# Side-chain substitutions in a nanobody designed against a DUF6916 protein

The target was a DUF6916 family protein from Oceanicaulis, possibly a single domain of it.

Target sequence: MTTIEKLTADIFKPLVGETFDMEGRSLTLKTVSEGKAPTPSLPTPFTLEFSGPEDFHPMSAYALSHDAIGSHDLLIHRVGPSDEPLFQIIFG

Starting nanobody, numbered sequentially along the chain: QVQLQESGGGLVQPGGSLRLSCAASGFISEHDLLRWYRQAPGEEREFVAFIFPIGGITNYADSVKGRFTISRDNGKNTLYLQMNSLKPEDTAVYFCVASDGNGRKSWGQGTQVTVSS

Modelled complex:
Amino acid sequence: MTTIEKLTADIFKPLVGETFDMEGRSLTLKTVSEGKAPTPSLPTPFTLEFSGPEDFHPMSAYALSHDAIGSHDLLIHRVGPSDEPLFQIIFG
Amino acid sequence: QVQLQESGGGLVQPGGSLRLSCAASGFISEHDLLRWYRQAPGEEREFVAFIFPIGGITNYADSVKGRFTISRDNGKNTLYLQMNSLKPEDTAVYFCVASDGNGRKSWGQGTQVTVSS
């Protein structure tokens, strides 16, 4: 299975609303938010925001997978209210 | 919003080949994700293959790898699935789907592929 070597916002945008696996957990991609690169030579920063299990409290990097991207070890942060948690992965 | 129409399905013997087409009416961006899914009777819809036109990135379900090839024409309005070495297990309705940069999906109506001796 061929995997994507570089993850960009454009790869994730068509996957909004789809479910990803994170080491046995189902995360649903809600938004892809792009920032502005500090200089034109740097990649555009972006943030992925997922919904996911109320009992997931990440403390490290986890393998995120989906058929369209393969598997990637990514640092994930829990945000939002405890009864409606959101999870963010920040690129750049 | 694009409309998709599949064609090229039919009855074929095991070991045979078929080429499915998915014609798009309307705009398909190079940033859209284009996929084939299939559904056998009484089963859930199953991923077959995708193409990201930007970068020419493709991938396949393990069950079809090496036998199926997803591609797209130079005009970028037609998606193809070349299916070789067909097996009875490949019998299904095949659907194409396009996902835009907001995650909105457009599905085709499906084309029947039947692999039977």

All structures and binding effects described here were computed, and none was measured.

## 1. F50->L and S99->T

In the model, F50->L with S99->T appeared to leave the binder far worse at binding than its parent, here the starting design. In CDR2, F50 had rested against target D67 and A68, while S99 in CDR3 had met target P14. The variant had no reliable pose, and neither substitution could be blamed individually.

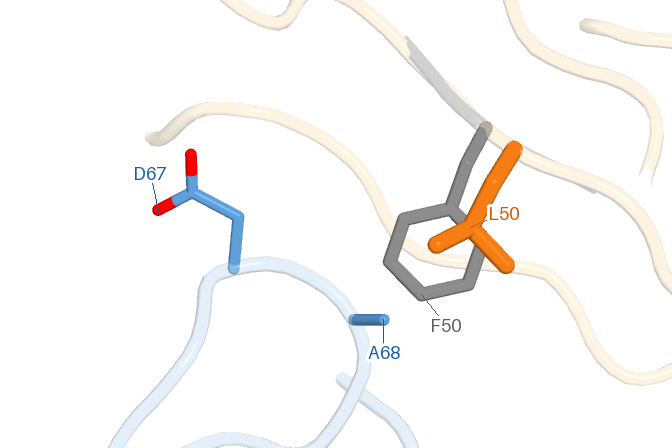
F50->L near target D67 and A68, with the old side chain gray, the new one orange and target residues blue. The close-ups each come from a single predicted structure, whose polar contacts are dashed; the text goes by what most predictions agree on, which may be fewer bonds.

## 2. L33->I, G101->W and G103->I

With L33->I, G101->W and G103->I introduced, the predicted verdict was severe impairment. No convincing complex emerged. L33 in CDR1 had covered target P14 and L15. In CDR3, G101 had grazed target K13 and P14, and G103 had made a backbone hydrogen bond with K13. Large side chains may not have fitted where glycines approached this target helix.

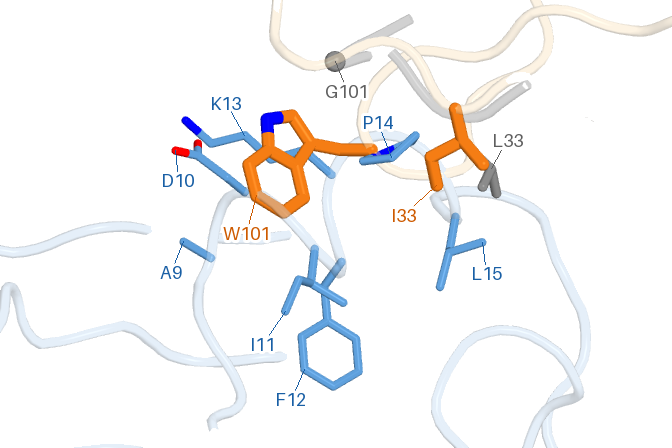
G101->W and L33->I laid onto the parent's pose, near target K13, P14 and L15.

## 3. F52->V, D100->L and G101->Y

The F52->V, D100->L, G101->Y mutant was expected to bind far less avidly than the parent, and its placement was uncertain. Valine shortened a CDR2 side chain that had reached target I4 and I11, while the CDR3 substitutions added bulk at the edge of target K13 and P14. Their effects could not be separated.

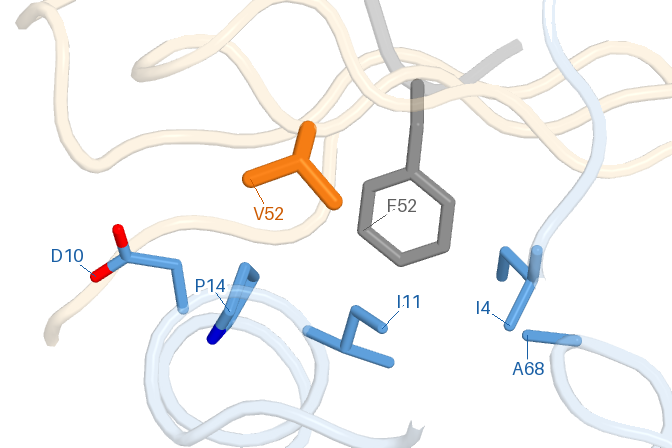
F52->V near target I4 and I11.

## 4. F52->Y

The binder with F52->Y was a stronger predicted hit and became the parent. Tyrosine kept phenylalanine's packing on target I4 and I11, added A68, and hydrogen-bonded to the I11 backbone. Its hydroxyl probably explained the gain, supplying a polar anchor without sacrificing the ring.

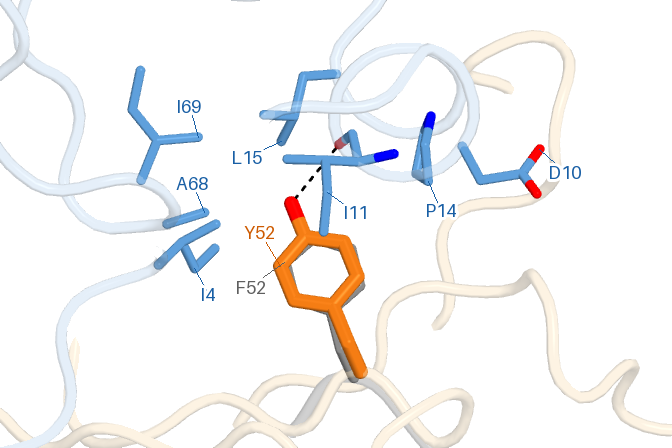
F52->Y among target I4, I11 and A68.

## 5. L33->I

Following L33->I, modelled binding was much weaker, with no dependable pose. Leucine had lain against target P14 and L15. Isoleucine is equally hydrophobic but branches nearer the backbone, so shape may have mattered in this parent, although the contacts did not establish a cause.

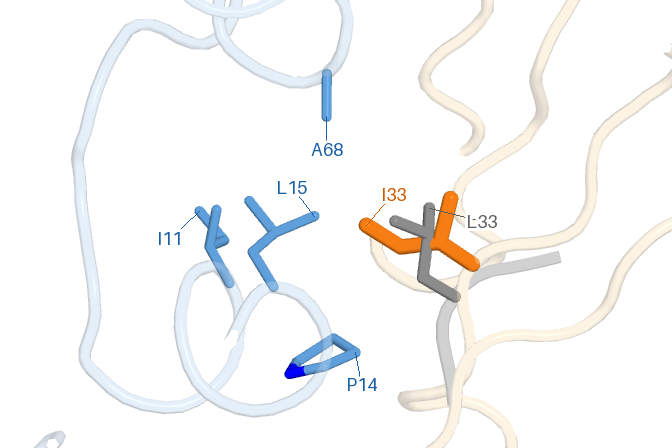
L33->I beside target P14 and L15.

## 6. R35->F

In the model, R35->F appeared to leave the binder far worse at binding. R35 in CDR1 had formed a salt bridge with E18 on a target strand. Phenylalanine offers neither charge nor hydrogen-bond donors to a carboxylate, which plausibly explained why the variant found no settled position.

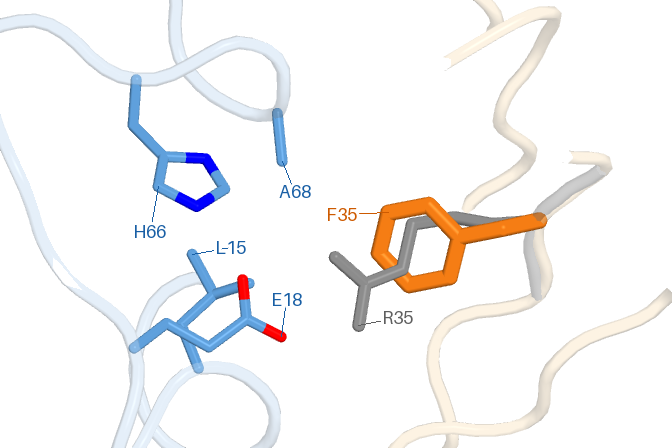
R35->F laid onto the parent's pose, near target E18 and H66.

## 7. L33->I and Y52->D

With L33->I and Y52->D introduced, the predicted verdict was impairment. Here I33 still packed on target P14 and L15, so isoleucine could fit; the contacts did not explain the contrast with variant 5. D52 only brushed target I11, losing tyrosine's packing and hydrogen bond, as might be expected of a short, charged group on a hydrophobic patch.

Elsewhere, binder I57 slid from target I4 to T2, and binder N59 gained a hydrogen bond to the target D67 backbone. The binder's F50 lost target D67, and its G103 lost target K13.

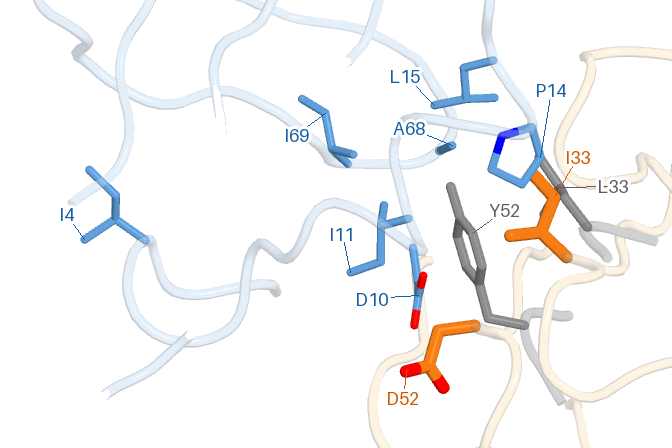
Y52->D and L33->I near target I11, P14 and L15.

## 8. D32->Y, I57->L and R104->E

The D32->Y, I57->L, R104->E mutant was expected to bind far less avidly than the parent and lacked a credible pose. Only I57, in CDR2, had held a steady contact, with target I4. Altered packing there, or indirect effects of the charge changes in CDR1 and CDR3, could have been responsible.

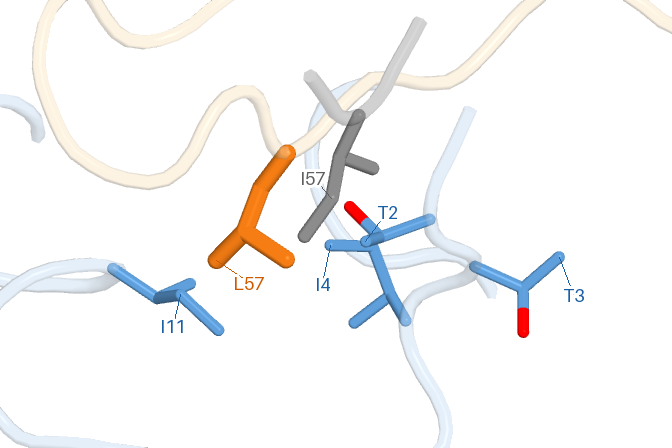
I57->L near target I4.

## 9. G103->L and K105->S

The binder with G103->L and K105->S was a far weaker predicted hit and could not be placed reliably. Serine could not reproduce the salt bridge from K105, in CDR3, to target E18. Leucine may also have disturbed the backbone bond from G103 to target K13, since glycine permits conformations that other residues resist.

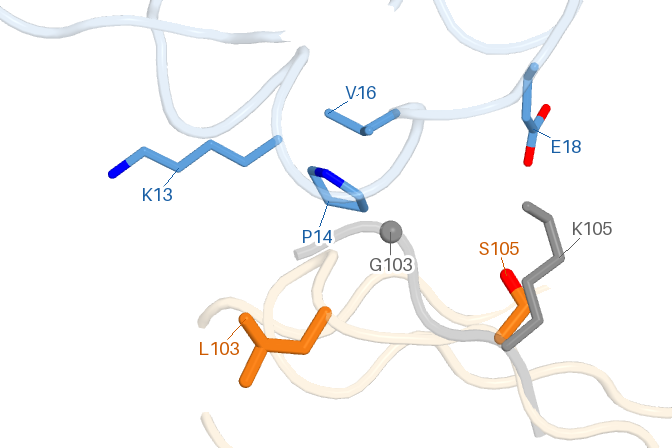
G103->L and K105->S laid onto the parent's pose, near target K13 and E18.

## 10. H31->Y, I54->R and G103->S

Following H31->Y, I54->R and G103->S, modelled binding was much weaker, and the pose was unresolved. H31 in CDR1 had hydrogen-bonded to target D10, whereas I54 in CDR2 had no lasting contact. Replacing G103 again accompanied a steep decline, but it was never tested alone.

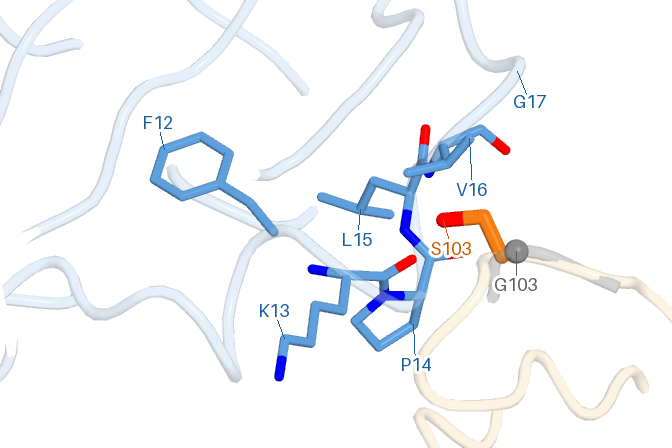
G103->S laid onto the parent's pose, near target K13 and P14.

## 11. I57->L, S99->T and R104->E

In the model, I57->L, S99->T and R104->E appeared to leave the binder far worse at binding, without a trustworthy pose. The first two reshaped side chains touching target I4 and P14, and the third reversed a charge with no steady target partner. Each had appeared in an earlier unfavorable combination, but none in isolation.

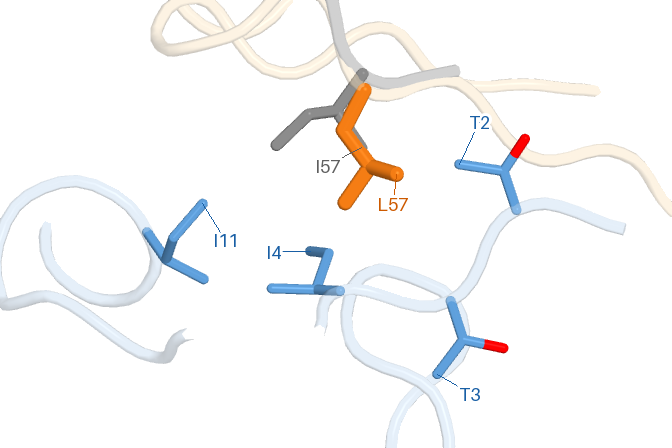
I57->L laid onto the parent's pose, near target T2 and I4.

## 12. R35->K and D100->W

With R35->K and D100->W introduced, the predicted verdict was severe impairment, and no clear binding mode remained. Lysine kept the positive charge but lacked the reach and forked tip that arginine had offered target E18. Alternatively, tryptophan may have crowded target K13 and P14, which D100 had only skimmed.

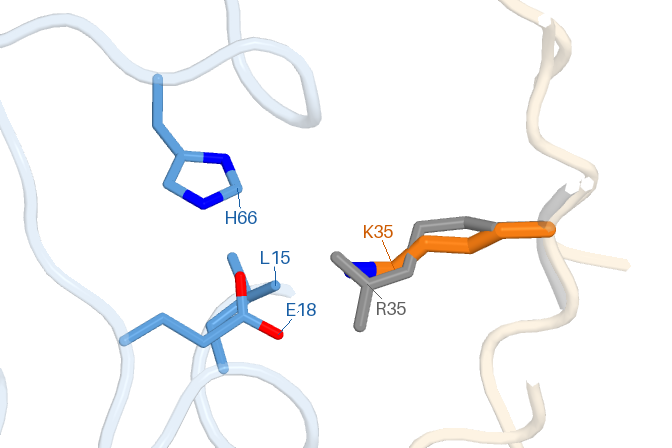
R35->K laid onto the parent's pose, near target E18.

## 13. R35->Y and Y52->S

The R35->Y, Y52->S mutant was expected to bind far less avidly than the parent and had no secure pose. It gave up both the charge paired with target E18 and the ring spanning target I4, I11 and A68. Either loss might have sufficed.

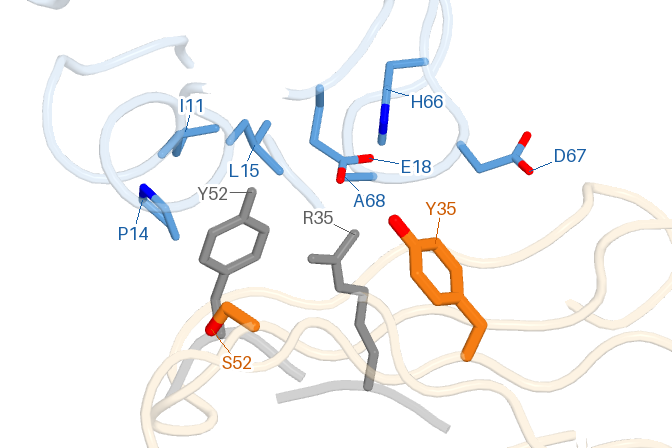
Y52->S and R35->Y near target I11, E18 and A68.

## 14. F50->L and N59->V

The binder with F50->L and N59->V was a stronger predicted hit and replaced variant 4 as the parent. L50 retained target A68 but not D67. V59, in CDR2, still packed on target T2 but lost asparagine's hydrogen bond to its backbone. Binder Y52 also released target I4 and A68.

These losses did not explain the improvement. Still, F50->L, unfavorable alongside S99->T in variant 1, was evidently acceptable in this setting.

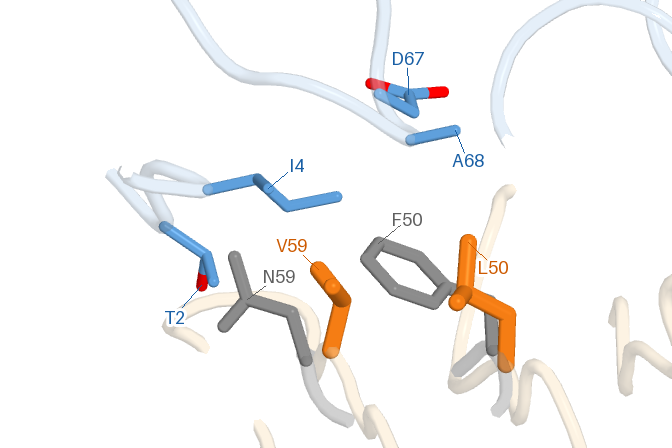
N59->V and F50->L near target T2, D67 and A68.

## 15. D32->Y and L50->F

Following D32->Y and L50->F, modelled binding was much weaker, with no convincing pose. The ring restored beside target A68 may have suited V59 less well than it had N59. However, D32->Y, which replaced a residue without a steady target contact, had also featured in the decline of variant 8.

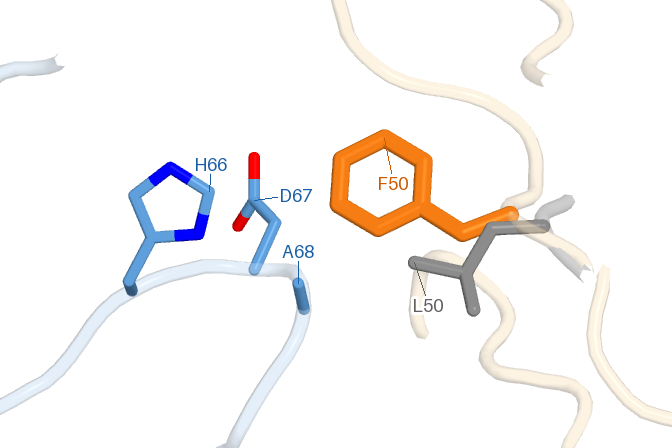
L50->F near target D67 and A68.

## 16. V59->I and S99->D

In the model, V59->I with S99->D appeared to leave the binder far worse at binding, its position undetermined. Isoleucine added bulk against target T2, and aspartate put a charge beside the nonpolar ring of target P14. Burying that charge could have been costly, though this was not tested separately.

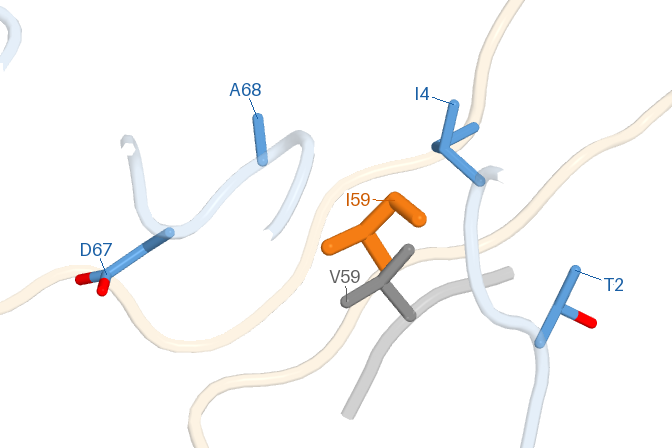
V59->I near target T2 and I4.

## 17. L50->F and Y52->F

With L50->F and Y52->F introduced, the predicted verdict was severe impairment. Position 50 grew beside target A68, and position 52 lost the hydroxyl available to the target I11 backbone. The variant had no reliable pose despite differing from the starting design only by V59, suggesting that this valine's value depended on its neighbors.

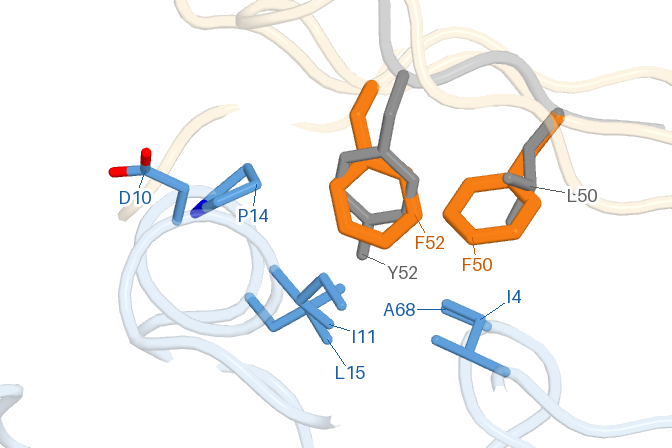
Y52->F and L50->F near target I11 and A68.

## 18. L33->Y, Y52->V and I57->R

The L33->Y, Y52->V, I57->R mutant was expected to bind more avidly and succeeded variant 14 as the parent. Its pose shifted. Where L33 had met target P14 and L15, Y33 lay along D10, K13 and P14 and hydrogen-bonded to D10. V52 gave up tyrosine's packing and hydrogen bond at target I11 and touched D10. R57 left target I4, packed on I11, and hydrogen-bonded to T8 and the K6 backbone.

Binder R35 gained packing on target P14 and a hydrogen bond to its backbone, framework F47 gained a backbone hydrogen bond to target D67, and L50 left target A68. Tyrosine and arginine combine nonpolar surface with polar tips, which probably suited this mixed surface, but no single substitution could be credited.

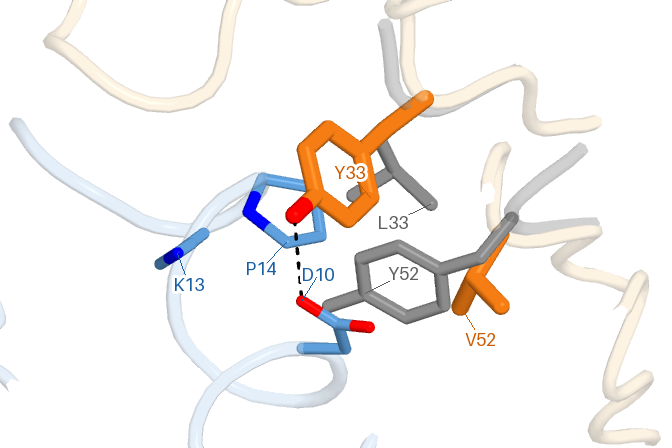
L33->Y and Y52->V near target D10, K13 and P14, with the old binder laid onto the new pose.

## 19. L50->F, V52->Y and V59->N

The binder with L50->F, V52->Y and V59->N was a far weaker predicted hit and had no dependable pose. In the shifted parent, L50, V52 and V59 had touched target P14, D10 and I4, respectively. All three replacements had been present in variant 4, so the new arrangement may have needed smaller or less polar side chains.

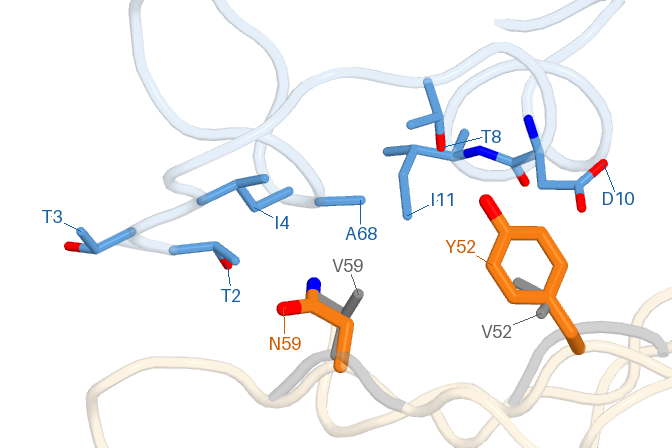
V59->N and V52->Y laid onto the parent's pose, near target I4 and D10.

## The resulting design

Variant 18 was the best overall, carrying L33->Y, F50->L, F52->V, I57->R and N59->V. Its predicted binding was far better than that of the starting design, with moderate confidence in the interface.

Final sequence: QVQLQESGGGLVQPGGSLRLSCAASGFISEHDYLRWYRQAPGEEREFVALIVPIGGRTVYADSVKGRFTISRDNGKNTLYLQMNSLKPEDTAVYFCVASDGNGRKSWGQGTQVTVSS

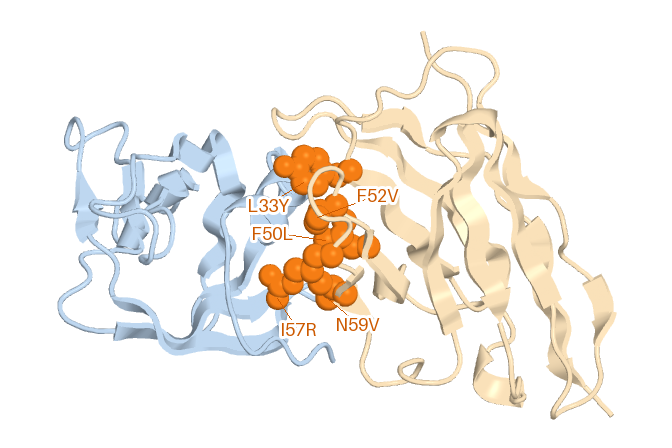
The final complex, with the target pale blue, the binder pale orange and side chains that differ from the start as orange spheres.

## What the target asked of a binder

The predictions favored covering the target helix from D10 to P14, with tyrosine at binder position 33, compact L50 and V52, and the small S99. Arginine at 57 reached target K6, T8 and I11, while valine at 59 met target I4. Near target E18 they favored long, positive side chains: R35 kept its salt bridge, and K105 packed on E18 and hydrogen-bonded to the target V16 backbone. The framework also contributed, with F47 against target D67 and A68, D62 against target M1 to T3, and K65 bonded to the target T3 backbone.

The predictions disfavored replacing R35, most clearly with phenylalanine. Changes at CDR3 positions 99 to 101 and 103 to 105 also fared badly, though only in combinations. Preferences in CDR2 appeared to depend on the pose: tyrosine at 52 helped the original arrangement, whereas the shifted one favored keeping L50, V52 and V59 together over restoring the earlier rings and asparagine.